Client: The target is a DUF4258 domain-containing protein: MHFTGVKVFSATKAKEREELGDHVTRWLRSNADLEVVDRVVRQSSDNEFHCLTIVLFYRERGAA

The starting nanobody is: ELQLVESGGGLVQAGGSLTVSCAASGRTSNLGYLGWSRQAPGKERELVAGILLGDLIFYADSVKGRFTISRDNAKNTLYLQMNSLKPEDTAMYYCAALYAGIFVDVAVGAIKYWGQGTQVTVSG

Predicted structure:
Amino acid sequence: MHFTGVKVFSATKAKEREELGDHVTRWLRSNADLEVVDRVVRQSSDNEFHCLTIVLFYRERGAA
Amino acid sequence: ELQLVESGGGLVQAGGSLTVSCAASGRTSNLGYLGWSRQAPGKERELVAGILLGDLIFYADSVKGRFTISRDNAKNTLYLQMNSLKPEDTAMYYCAALYAGIFVDVAVGAIKYWGQGTQVTVSG
Repeated sequence: MHFTGVKVFSATKAKEREELGDHVTRWLRSNADLEVVDRVVRQSSDNEFHCLTIVLFYRERGAA
Repeated sequence: ELQLVESGGGLVQAGGSLTVSCAASGRTSNLGYLGWSRQAPGKERELVAGILLGDLIFYADSVKGRFTISRDNAKNTLYLQMNSLKPEDTAMYYCAALYAGIFVDVAVGAIKYWGQGTQVTVSG
């Protein structure tokens, strides 16, 4: 796996979590010159907090 | 304003070990990314290792198993322990940071806060 960048999306509030998928989709559409080469999805929670984190590892598509 | 100052670089023989440090000052809370990049002579700056959201760690494939990133929150200091060093690890090592937000983009071209670097030279 070779990557040149890491994009992290995170949300702790319910509204932000609902919108997180839209943020990921919008970013991918706006960055069609990038190729995602790996991803990590992490969810953590306790009695007080719920956090959803999506980590995308990416590189430039076709540039070299 | 967040400021990053690297130290601990030097000359080391192949197979040796070295730890570089990054002292952070200014507003050091709420960092979404704190990590290391490097630039070898004639090459582009590349990501080496990083800590995301305070606890998720990643490494470039070329250093995985040999390098260890860690931080000391009481001292606001980031460390990179480098073991089994090779001549190809020769580079200027830079500390880098980004504040947390809805999203964080960790690419060399997107990182806003850089230190001035510390030179690591690995000789055979």

How does it sit?

Consultant: Its CDR3 runs along a target strand, with I102, V104 and V106 forming backbone hydrogen bonds to target S10, V8 and V6. Between them, F103 rests on target K7 and F9, and D105 meets target K7 and Y58. CDR2 covers the neighboring sheet, while framework L47 and D61 reach the target's N-terminal end. All structures and binding outcomes here come from computation, not measurement.

Client: What does V106Y do in the first trial?

Consultant: It is predicted to weaken binding. Valine fits against target V6, whereas tyrosine leaves no reliable pose, perhaps because its ring crowds the paired strands.

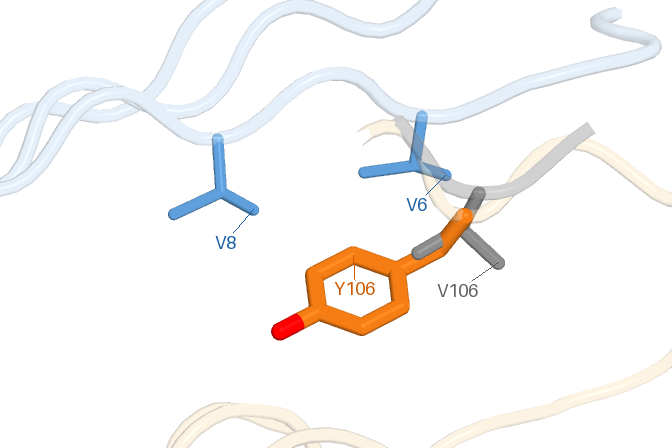
V106Y beside target V6 and V8, with the old side chain gray, the new one orange and target residues blue. Throughout, dashed lines are the polar contacts of just the one model drawn; the description keeps to bonds found in a majority of the models.

Client: And F103L, D105N and V106M together?

Consultant: They are expected to reduce affinity. The original residues contact target V6, K7, F9 and Y58. The variant cannot be placed confidently, and no single substitution can be blamed.

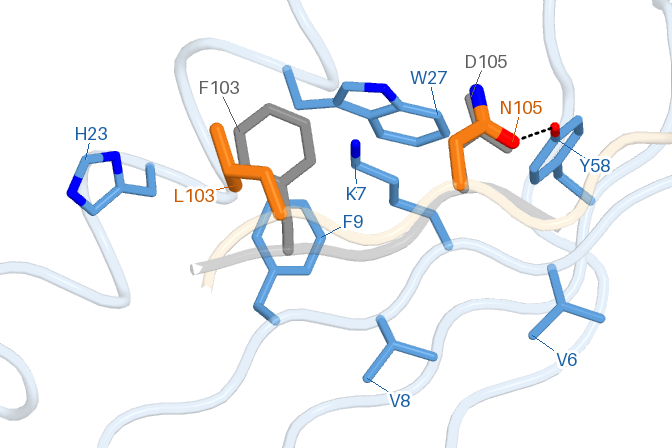
D105N and F103L near target K7, F9 and Y58.

Client: What about D105F alone?

Consultant: Weaker binding is predicted. Phenylalanine cannot make aspartate's hydrogen bond to target Y58 and may be too bulky beside K7, though the pose is too uncertain to tell.

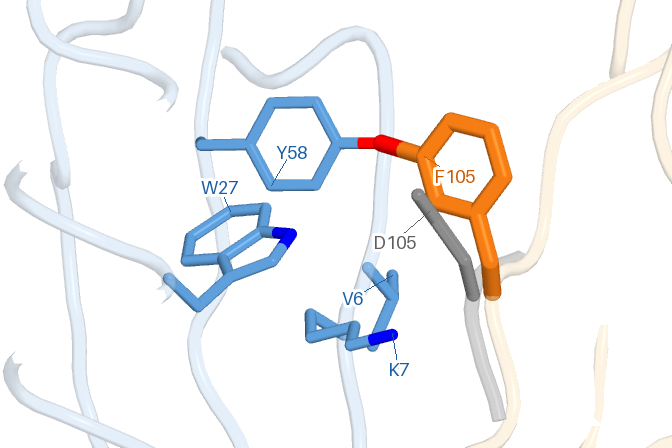
D105F near target K7 and Y58.

Client: How do L53I, L56I and L98D fare?

Consultant: Expected affinity is about unchanged. Position 53 loosens against target V8 and T53, while 56 keeps target R42 and adds T53, possibly compensating. Position 98 makes no steady contact either way.

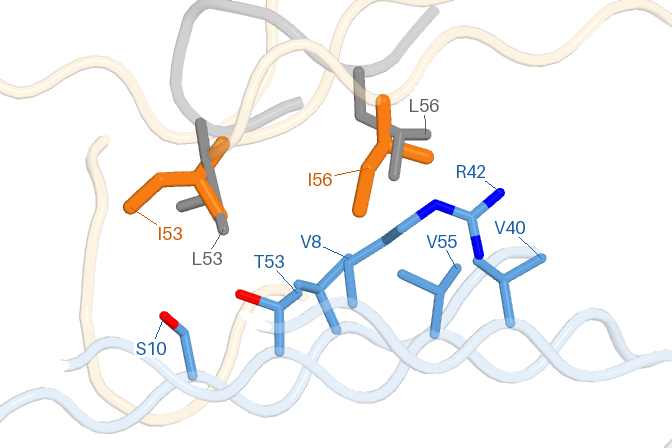
L56I and L53I near target V8, R42 and T53.

Client: And L53H, F103I and V106E?

Consultant: The combination is predicted to weaken binding, and no dependable pose emerges. Polar groups replace hydrophobic ones that lay against target V8, T53 and V6, a plausible cost that cannot be separated from F103I.

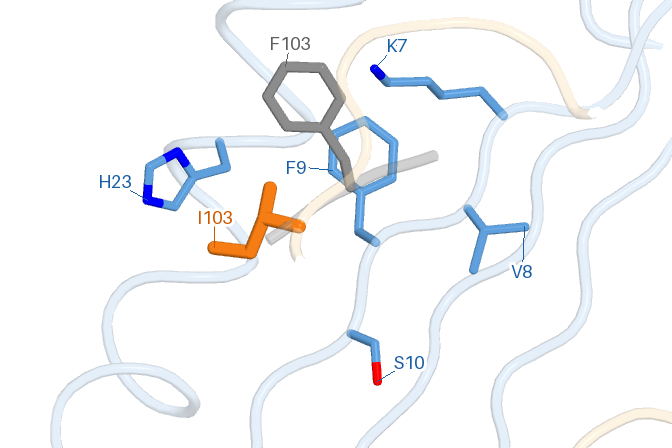
F103I near target K7 and F9.

Client: What does G54Q do?

Consultant: It leaves predicted binding much the same. Neither residue steadily touches the target, and the start remains the best design so far.

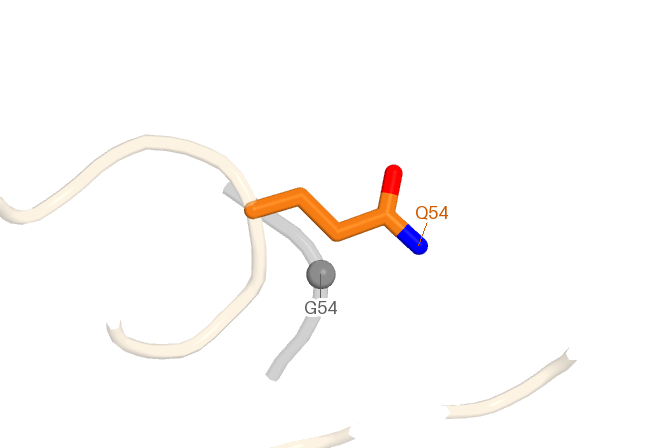
G54Q, with no target residue close enough to draw.

Client: And F103E?

Consultant: This is expected to enhance affinity greatly. Glutamate keeps phenylalanine's contacts with target K7 and F9, adding a salt bridge to K7 and a hydrogen bond to H23 on the target's helix. A carboxylate apparently suits these polar neighbors better than a ring does. This becomes the best design so far.

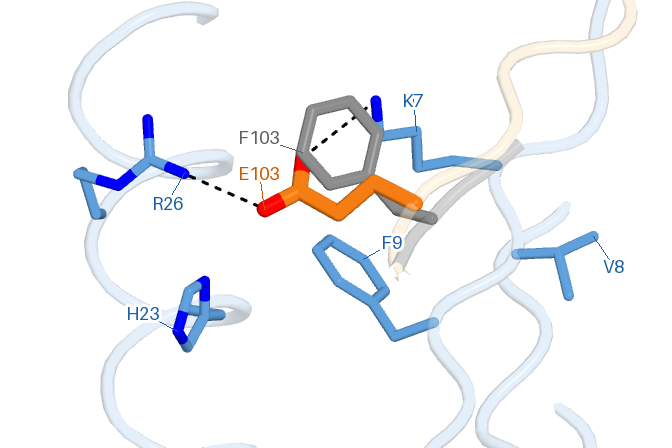
F103E near target K7, F9 and H23.

Client: From there, what about L56E, E103V and D105R?

Consultant: They are predicted to weaken binding sharply, leaving no trustworthy pose. Valine cannot form the salt bridge to target K7, arginine may repel that lysine, and position 56 gives up a leucine that lay against target V40 and R42. Any of these could contribute.

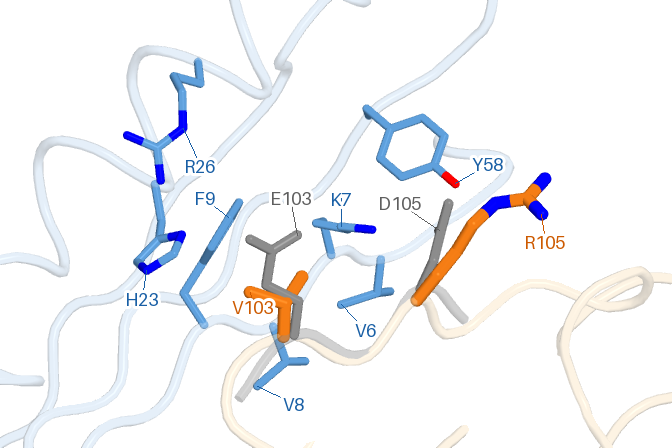
E103V and D105R near target K7, H23 and Y58.

Client: How does G54Q fare with E103 in place?

Consultant: Again, no real change in affinity is expected. Like glycine, glutamine finds no lasting partner, and it is not kept.

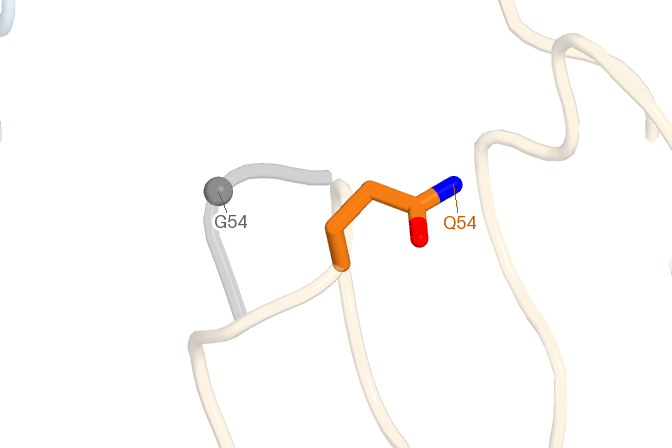
G54Q, with the old binder laid onto the new pose and no target residue close enough to draw.

Client: And D55I, L56F and G101P?

Consultant: Much weaker binding is predicted. Positions 55 and 56 leave target R42, with phenylalanine reaching target V55 and F57, and proline loses glycine's light touch on target S10. Packing of E103 on target K7 and of V106 on target V6 also disappears, suggesting that CDR3 is disturbed.

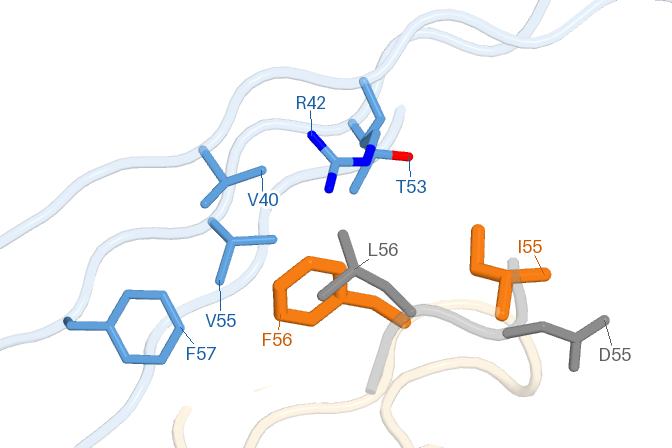
L56F and D55I near target V40, R42, V55 and F57.

Client: What about V106L?

Consultant: It is expected to reduce affinity substantially. Leucine retains both the backbone hydrogen bond and the packing with target V6, so the contacts do not explain the loss. Valine's compact, beta-branched shape may suit the strand better.

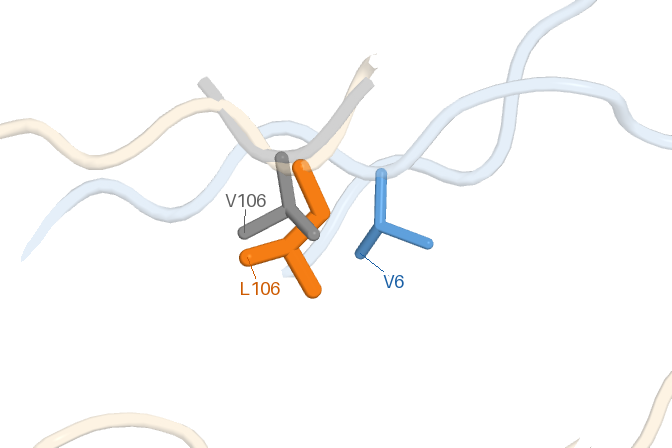
V106L beside target V6.

Client: And G54W?

Consultant: Tryptophan is predicted to strengthen binding. Where glycine had no steady partner, its ring lies against target S44 and C51, probably helping by covering more of the sheet. It joins E103 in the best design so far.

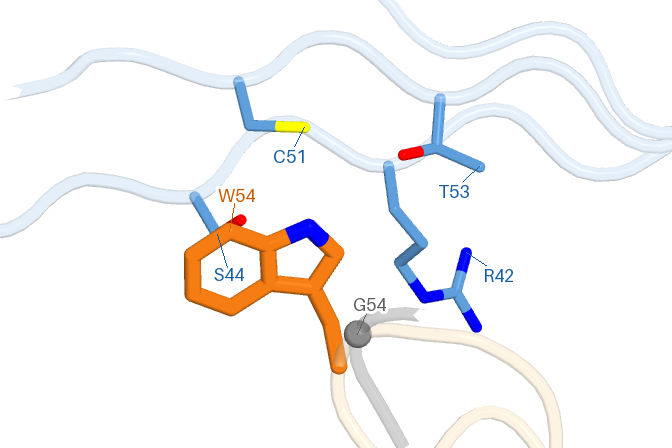
G54W near target S44 and C51.

Client: What follows from L53V, W54N and D105L?

Consultant: Together they are expected to enhance affinity. N54 nestles against target R42, C51 and T53, hydrogen bonding to S44, T53 and the backbone of R42 and C51. A small amide plausibly suits those hydroxyls and backbone groups. Position 53 still only grazes the target, and L105 trades the hydrogen bond to target Y58 for packing while staying against K7. Elsewhere, L56 gains target T53, and I102 gains target E16 and H23. No substitution earns the credit alone, and all three carry forward.

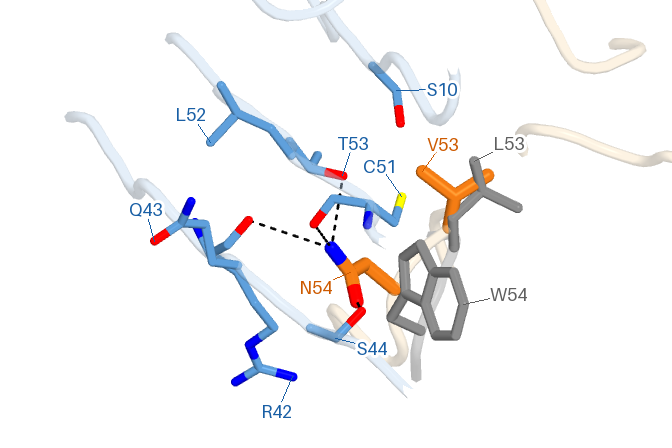
W54N and L53V near target S10, R42, S44, C51 and T53.

Client: On that design, what does D55W do?

Consultant: It is predicted to weaken binding markedly. Aspartate only brushes target R42, while tryptophan presses against V40, R42 and T53. However, binder N54 loses its hydrogen bonds to R42, and binder L52 leaves target V55 as L56 moves onto it. The ring seems to gain contact by displacing its own loop.

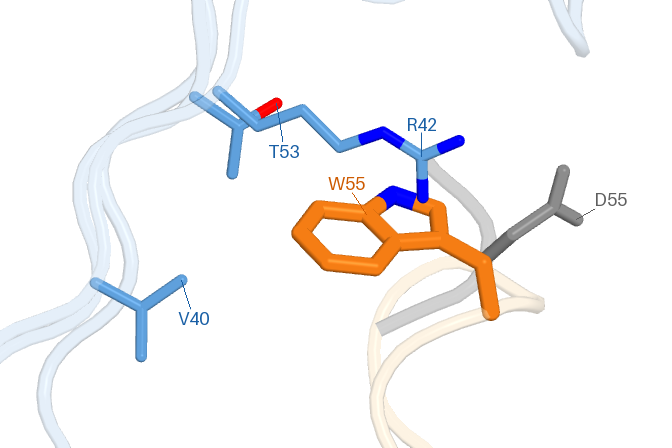
D55W near target V40, R42 and T53.

Client: And E103G?

Consultant: A large drop in affinity is expected. Glycine merely skims target K7 and V8, losing the salt bridge, the packing on F9 and the hydrogen bond to H23. Binder I102 also loses its hold on the helix, so glutamate may help position its neighbor.

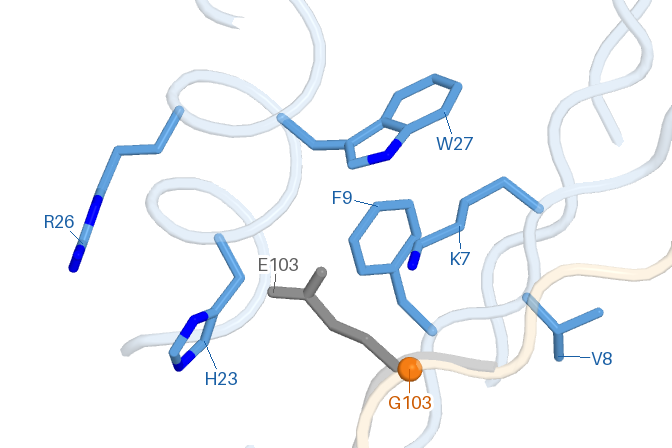
E103G near target K7, F9 and H23.

Client: How about N54Q?

Consultant: Predicted binding stays about level. Glutamine keeps the hydrogen bonds to target S44 and T53 and the packing on C51, but loses the backbone bonds, which suggests those are dispensable. Binder V53 settles onto target T53, perhaps compensating. N54 stays.

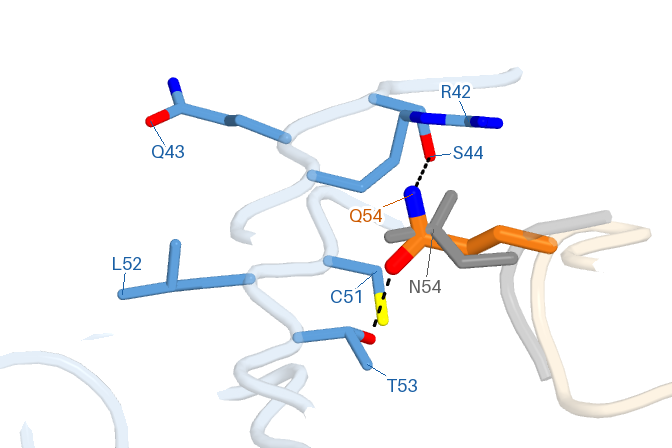
N54Q near target R42, S44, C51 and T53.

Client: And I102Y?

Consultant: This is expected to reduce affinity. Tyrosine keeps isoleucine's contacts and adds packing on target S10 and A11, while binder N54 loses its packing on target C51. The contacts give no clear reason for the result.

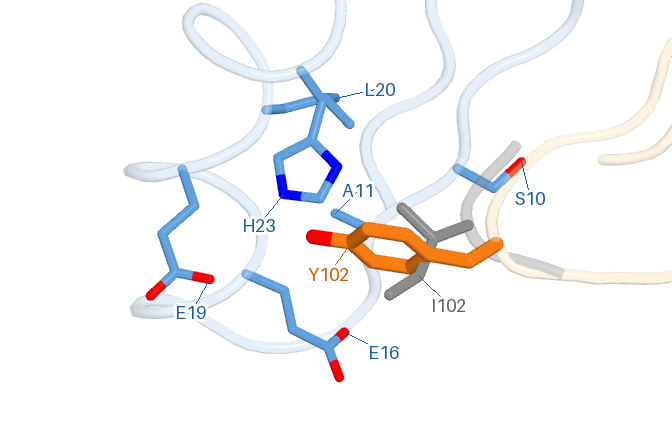
I102Y near target S10, A11, E16 and H23.

Client: What does E103I do?

Consultant: Binding is predicted to weaken greatly. Isoleucine still touches target K7, F9 and H23 but makes neither the salt bridge nor the hydrogen bond, so filling the space appears insufficient.

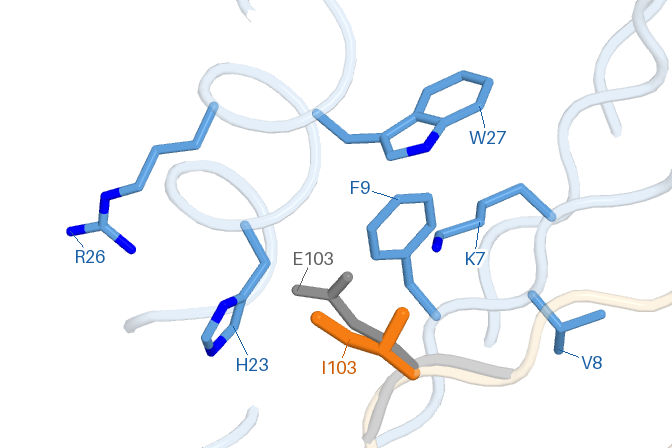
E103I near target K7, F9 and H23.

Client: And E103D?

Consultant: Aspartate is expected to reduce affinity. It preserves the salt bridge to target K7 but loses H23, and binder I102 slips off target E16. Being one carbon shorter, it probably cannot reach both partners.

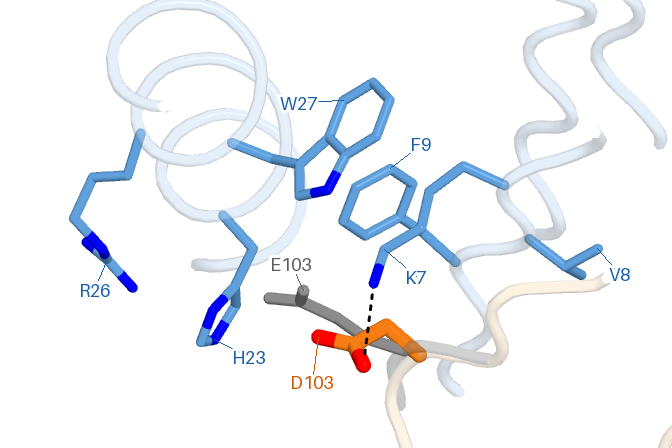
E103D near target K7, F9 and H23.

Client: Which design is best overall?

Consultant: The one carrying L53V, G54N, F103E and D105L, which is predicted to bind far more strongly than the start, with a confidently modelled interface: ELQLVESGGGLVQAGGSLTVSCAASGRTSNLGYLGWSRQAPGKERELVAGILVNDLIFYADSVKGRFTISRDNAKNTLYLQMNSLKPEDTAMYYCAALYAGIEVLVAVGAIKYWGQGTQVTVSG

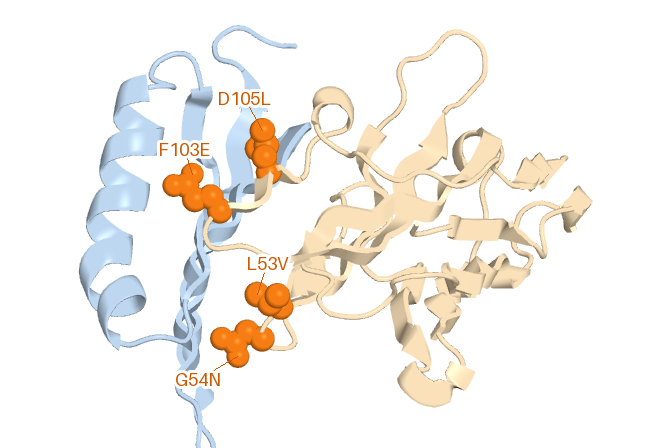
The final complex, with the target pale blue, the binder pale orange and side chains that differ from the start as orange spheres.

Client: So what does this target want from a binder?

Consultant: The predictions favor a CDR3 whose backbone pairs with target V6, V8 and S10, with isoleucine at 102 and valine at 104 and 106. The clearest preference is glutamate at 103, which has the charge for target K7 and the reach for H23. Leucine at 105 fits against target K7 and Y58, though its evidence comes only from a combination.

In CDR2, they favor hydrophobic L52, L56 and F58 over the sheet, and a residue at 54 that engages target S44 and C51. Tryptophan does so by packing, and either amide adds hydrogen bonding when V53 and L105 are present.

They argue against enlarging 106, placing bulky aromatics at 55, 102 or 105, and shortening or neutralizing E103. Extra contact alone does not reliably enhance predicted affinity.